The target is a Rap1a immunity protein domain-containing protein from Bradyrhizobium sp. STM 3843.

Target sequence: MSARTFLDNYDKYGVPMQDFYEKMLGANENGMSWANAAIEVEGGVKLYCMPDSLALAPQQNVQILRQYVTDHPEHAKRPFGLVLLSALRETFPCPAGKRP

Starting minibinder: NPPLERLTPEQAAEYKEVFRKILDGTVTEAELVKMLQEIGFSPGDTAMTAAALRSLRNRPGVTRKDGENFIRAIIGIAKDINEEIGEELERLLN

The predicted pose of the binder on its target:
């Protein structure tokens, strides 16, 4: 589903199903964090640089996605997982020494 | 013949019955998955929608409105694939 459809469906649901959608975003972010770690171990440049002590609350992932779609409406029809990755890269840029 | 741009009368009848079963809490995961795949849901969207059905069913106090909201979420994803199909599905809900 697109990022637009994800957010529209999230807003239509009551709390029980919103919790499930938040868990879906959390699972996507967790998978991205493992890929990010594997890239770094292999000597690559991390895709985004979240502070080591930061754990995002479920609603924060939704707000990161929503803010990015607001700022980049031309990306709204892209798959929600790809848009979340783009949003994380913008929100948590890596230090200049770790990013080309 | 054209790709999946319209529901056949047979598909419309079948999907209306699937919607009734969702609202009644009697739909099987196999029935849901068959419909989603025929509409053209990606494997990822199909799996997530099936998992959402399981989550919905495992909750006490699930209402008919919860079922309707689940159907409307399916319609939203279908509109991403093909707006005409999503609109036809929305008409079946009534």
């Amino acid at each position: 589903m697109s990022a637009r459809t994800f957010l529209d469906n999230y807003d239509k649901y009551g709390v029980p199903m919103q919790d499930f959608y938040e868990k879906m975003l959390g699972a996507n972010e967790n998978g991205m964090s493992w890929a990010n770690a594997a890239i770094e171990v292999e000597g690559g440049v991390k895709l985004y640089c979240m502070p080591d002590s930061l754990a995002l609350a479920p609603q924060q992932n939704v707000q990161i996605l929503r803010q990015y779609v607001t700022d980049h409406p031309e990306h709204a029809k892209r798959p929600f997982g790809l848009v979340l990755l783009s949003a994380l890269r913008e929100t948590f840029p890596c230090p200049a020494g770790k990013r080309p | 013949n054209p790709p999946l741009e319209r529901l056949t009368p047979e598909q419309a009848a079948e999907y209306k019955e699937v919607f009734r079963k969702i609202l009644d809490g009697t739909v099987t995961e196999a029935e849901l998955v068959k419909m989603l795949q025929e509409i053209g849901f990606s494997p990822g969207d199909t799996a997530m929608t099936a998992a959402a059905l399981r989550s919905l069913r495992n909750r006490p106090g699930v209402t008919r409105k919860d079922g309707e909201n689940f159907i409307r979420a399916i319609i939203g994803i279908a509109k991403d694939i093909n707006e005409e199909i999503g609109e036809e599905l929305e008409r079946l809900l009534n």

All structures and binding effects here are computed, and none has been checked by experiment.

Step 1 makes three mutations in the binder: D to V at position 45, N to Y at 69 and G to Q at 76. D45 hydrogen-bonds to the backbone of target M1, N69 rests against target Y13, and G76 grazes target T5 and N9. The predicted effect is negative, so the starting design remains the running best. The variant has no reliable placement on the target. Valine's side chain cannot make the D45 hydrogen bond, but any of the three could be responsible.

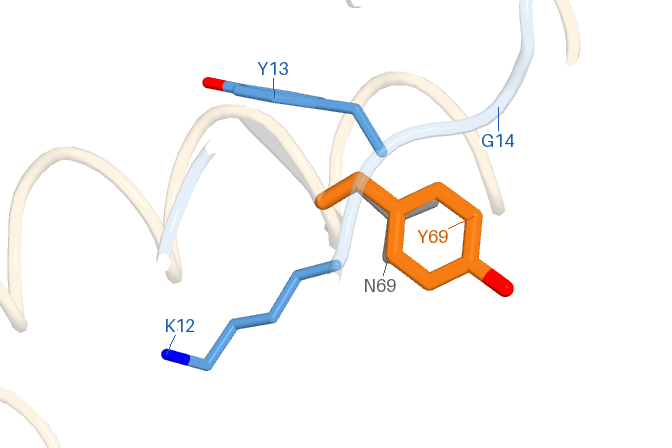
N to Y at position 69, overlaid on the earlier pose near target K12, Y13 and G14, with the old side chain gray, the new one orange and target residues blue. Throughout, dashed lines are the polar contacts of just the one model drawn; only those that persist from model to model count as bonds in the text.

Step 2 is A to L at position 51, in helix 3, where the alanine touches target F20. This design is much more likely to bind, by the model, and becomes the running best. Leucine meets the same ring, probably covering more of its hydrophobic surface. Nearby, binder M48 gains target M1 and F20 while losing F80, and binder L56 reaches target M17.

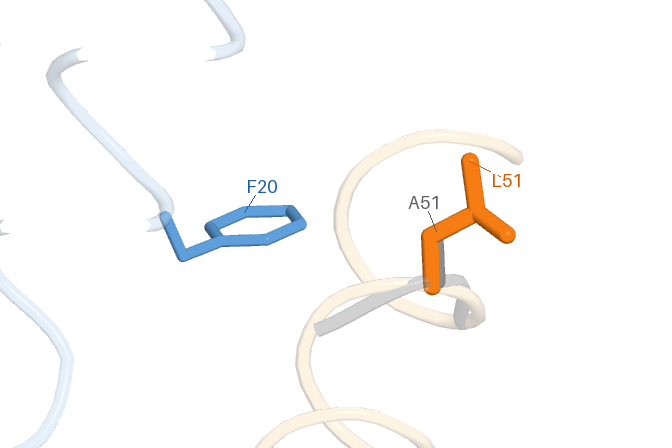
A to L at position 51, beside target F20.

Step 3 tries D to E at position 80, in helix 4. The aspartate hydrogen-bonds to target S2 and T5, lies against T5 and forms a salt bridge with target K77. The mutation is predicted to impair binding severely and is dropped. Glutamate keeps the hydrogen bonds but leans on S2 instead and loses the salt bridge, so its extra length may fit poorly in this design.

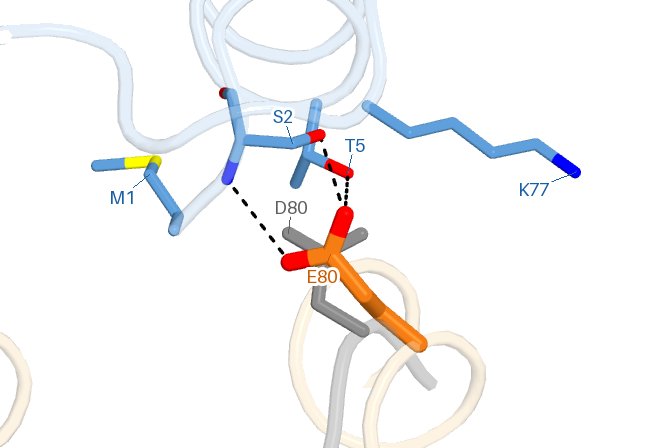
D to E at position 80, with target M1, S2, T5 and K77.

Step 4 changes L to K at position 51, A to N at 52 and L to F at 56, all in helix 3. The first two contact target F20, and the third target M17. The set is predicted to be very harmful, and no dependable complex emerges. Charged and polar groups may be poor partners for the F20 ring, though the mutations are not tested separately.

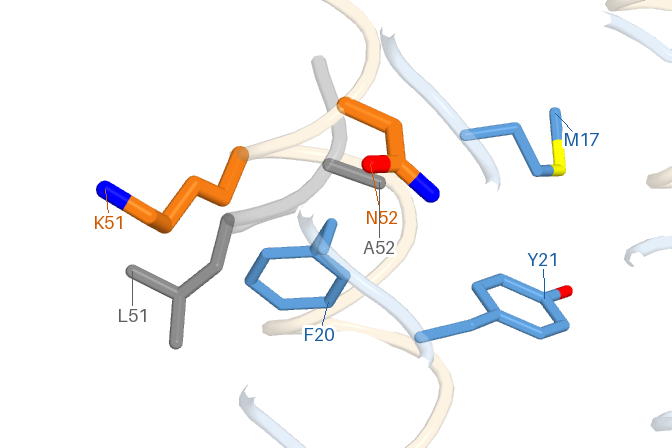
L to K at position 51 and A to N at 52, near target M17, F20 and Y21.

Step 5 combines R to K at position 59, N to Q at 69 and F to M at 70. R59, in a loop, touches target P16 and M17, hydrogen-bonds to the P16 backbone and forms a salt bridge with target D19. N69 lies against target Y13, while F70 brushes target Y13 and M17. The predicted effect is strongly negative. The model cannot place this binder with confidence, leaving the cause open.

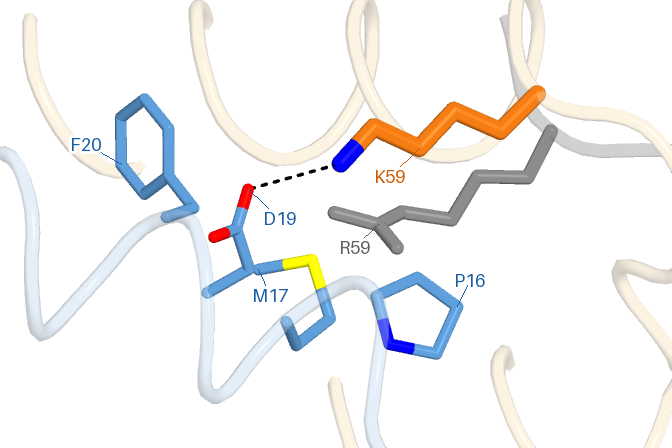
R to K at position 59, with target P16, M17, D19 and F20.

Step 6 isolates F to M at position 70, replacing the helix 4 ring that skims target Y13 and M17. This alone makes the design far less likely to bind, by the model, again without a trustworthy complex. Such light contacts do not explain the loss. Perhaps the rigid ring supports the binder's own packing.

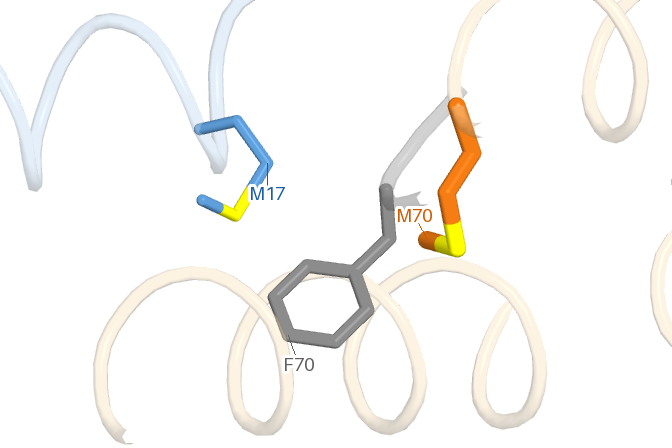
F to M at position 70, near target M17.

Step 7 is A to H at position 73, in helix 4, where alanine has a backbone hydrogen bond with target N9. It is predicted to impair binding. Histidine reaches target M1, Y13, M17 and Y21, with hydrogen bonds to both tyrosines, but the N9 bond goes. Binder R59 also loses its bond to target P16 and its contact with M17, and binder R72 leaves target Y13. The larger residue seems to gain contacts at its neighbors' expense.

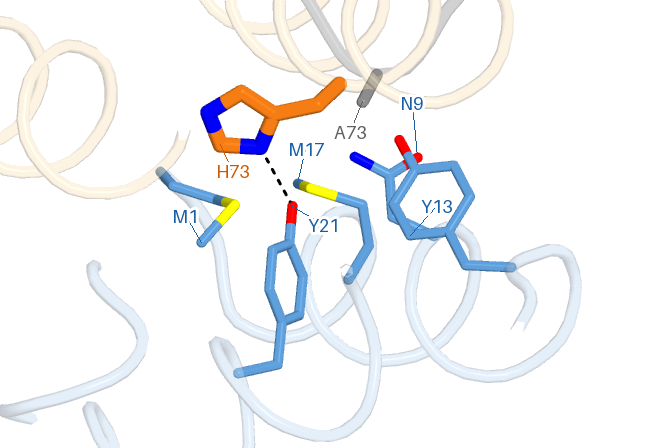
A to H at position 73, among target M1, N9, Y13, M17 and Y21.

Step 8 tests R to K at position 59 by itself, replacing the arginine that engages target P16, M17 and D19. It is predicted to be harmful. Lysine retains only a contact with P16, without the hydrogen bond or salt bridge. Positive charge alone apparently cannot substitute for arginine's reach and broad, flat end.

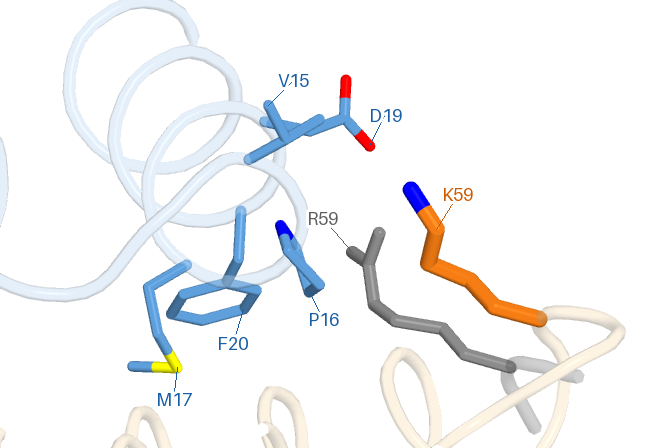
R to K at position 59, with target V15, P16, M17, D19 and F20.

Step 9 brings L to E at position 51, D to E at 66 and A to V at 73. L51 touches target F20, D66 touches target P16, and A73 has its backbone bond with target N9. The predicted effect is strongly negative, with no convincing bound arrangement. A charge beside F20 and a branched residue at 73 are both plausible causes.

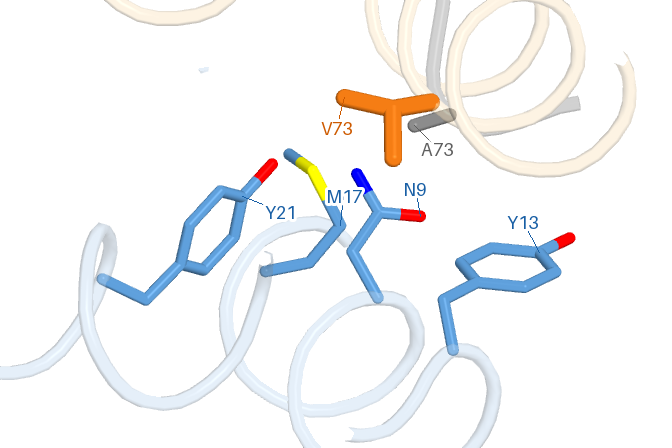
A to V at position 73, near target N9, Y13, M17 and Y21.

Step 10 is D to G at position 80, the partner of target S2, T5 and K77. It is predicted to be very harmful, and the binder's placement becomes uncertain. Glycine has no side chain for those polar interactions and may also loosen helix 4.

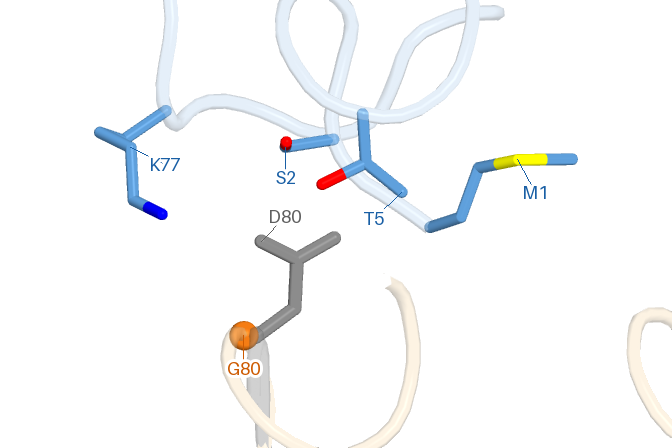
D to G at position 80, overlaid on the earlier pose with target M1, S2, T5 and K77.

Step 11 tries R to Y at position 59, where arginine contacts target P16, M17 and D19. It is predicted to improve binding and joins L51 in the running best. Tyrosine lies against P16 and D19 without the hydrogen bond or salt bridge. Binder F70 and A73 gain target M17 as binder L56 loses it, and A73 also meets target Y13. Given the lysine result, a broad, flat side chain seems to matter more here than charge.

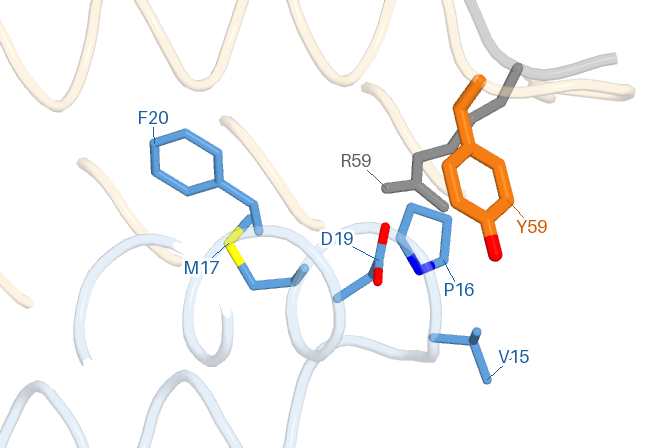
R to Y at position 59, beside target V15, P16, M17, D19 and F20.

Step 12 alters helix 4 with F to L at position 70, G to Y at 76 and D to N at 80. F70 contacts target M17, G76 grazes target T5, and D80 bonds with target S2, T5 and K77. Together the mutations are predicted to impair binding greatly, and the model finds no reliable fit. The lost ring, added bulk or lost charge could each contribute.

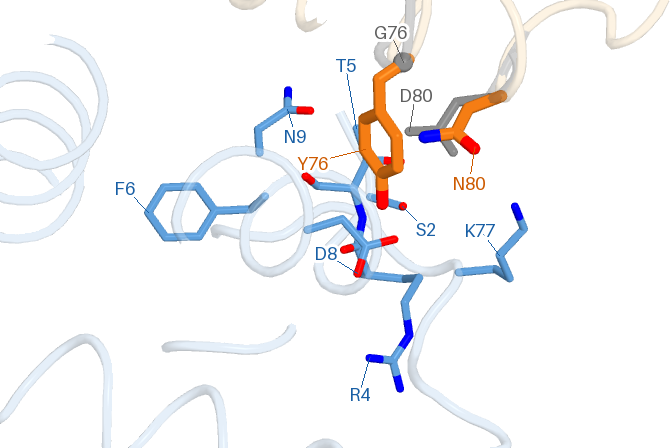
G to Y at position 76 and D to N at 80, overlaid on the earlier pose with target residues including S2, T5, N9 and K77.

Step 13 combines M to F at position 48, G to S at 76 and D to E at 80. M48, in helix 3, sits against target M1, F20, M24 and F80, while G76 skims target T5 and D80 bonds with target S2, T5 and K77. The predicted effect is positive, and all three enter the running best. F48 keeps methionine's partners and adds target F6 and Y21, and S76 hydrogen-bonds to target N9. E80 holds the S2 and T5 bonds but loses the salt bridge. Since E80 alone was unfavorable in step 3, fuller hydrophobic packing or the new hydrogen bond may outweigh its cost.

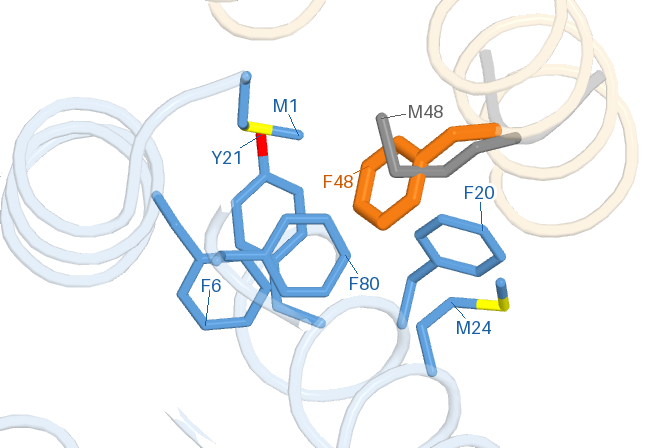
M to F at position 48, among target M1, F6, F20, Y21, M24 and F80.

Step 14 changes Q to R at position 11, L to R at 23 and I to L at 39. These lie in helices 1 and 2 and make no consistent target contact. The set is predicted to be harmless but no real help, and is not kept. The new residues do not engage the target either, which probably explains the result.

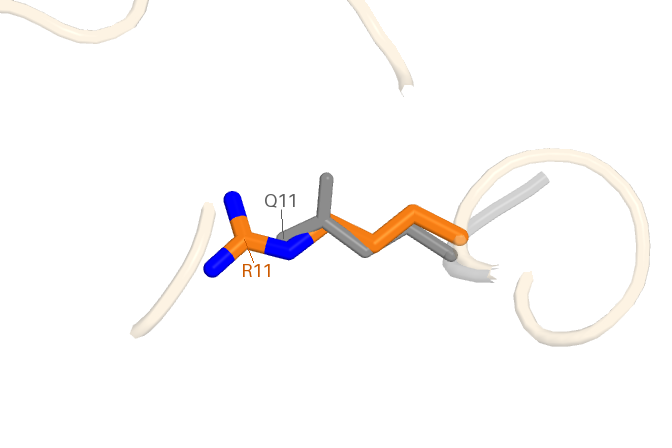
Q to R at position 11, with no target residue close enough to show.

Step 15 is F to V at position 48, whose ring contacts target M1, F6, F20, Y21, M24 and F80. The design is far less likely to bind, by the model. Valine reaches only F20 and M24, probably leaving this hydrophobic patch underfilled.

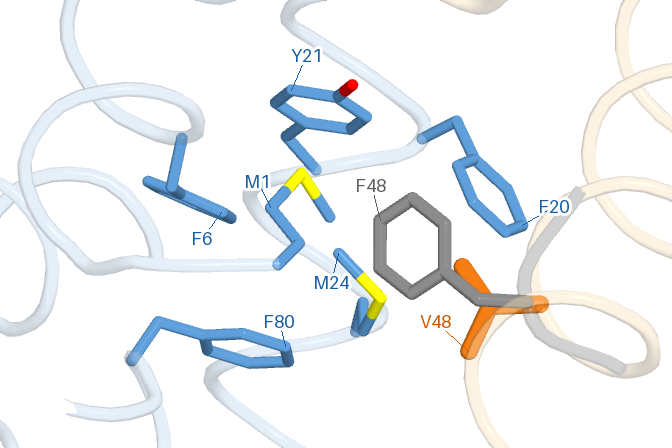
F to V at position 48, with target M1, F6, F20, Y21, M24 and F80.

Step 16 is L to A at position 56, in helix 3, where leucine now only brushes target P16. It is predicted to be harmful. Alanine brushes P16 too, but binder F70 loses target M17, suggesting that leucine helps hold other interface residues in place.

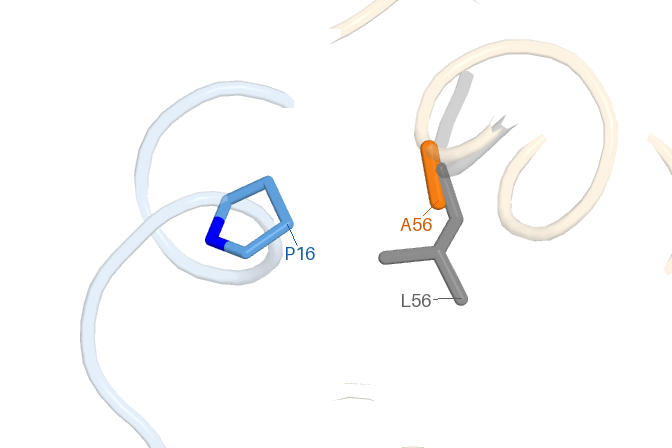
L to A at position 56, near target P16.

The overall best is the step 13 design, which has a confidently modeled interface and is predicted to be far more likely to bind than the start. It carries M to F at position 48, A to L at 51, R to Y at 59, G to S at 76 and D to E at 80.

Final sequence: NPPLERLTPEQAAEYKEVFRKILDGTVTEAELVKMLQEIGFSPGDTAFTALALRSLRNYPGVTRKDGENFIRAIISIAKEINEEIGEELERLLN

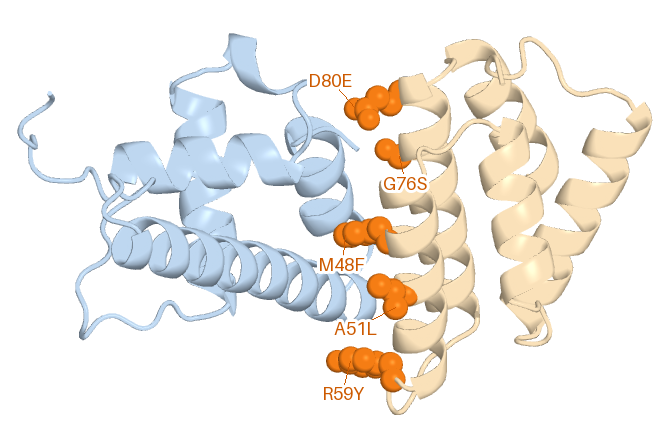
The final complex, with the target pale blue, the binder pale orange and side chains that differ from the start as orange spheres.

For this target, the predictions favor a binder with a hydrophobic face on helix 3: an aromatic ring at 48 for the patch around target F20, Y21 and M24, leucine at 51 against F20, and a supporting leucine at 56. At binder position 59, beside target P16 and D19, they prefer tyrosine to arginine and arginine to lysine. On helix 4 they favor phenylalanine at 70 and a small alanine at 73 against target M17, plus an acidic residue at 80 to bond with target S2 and T5. Serine at 76 offers a bond to target N9, though it and glutamate at 80 come out ahead only together with F48.

The predictions argue against shrinking binder positions 48 or 56, removing the ring at 70, enlarging 73 or putting glycine at 80. Charge at 51 also looks unfavorable, although that evidence comes only from combined mutations.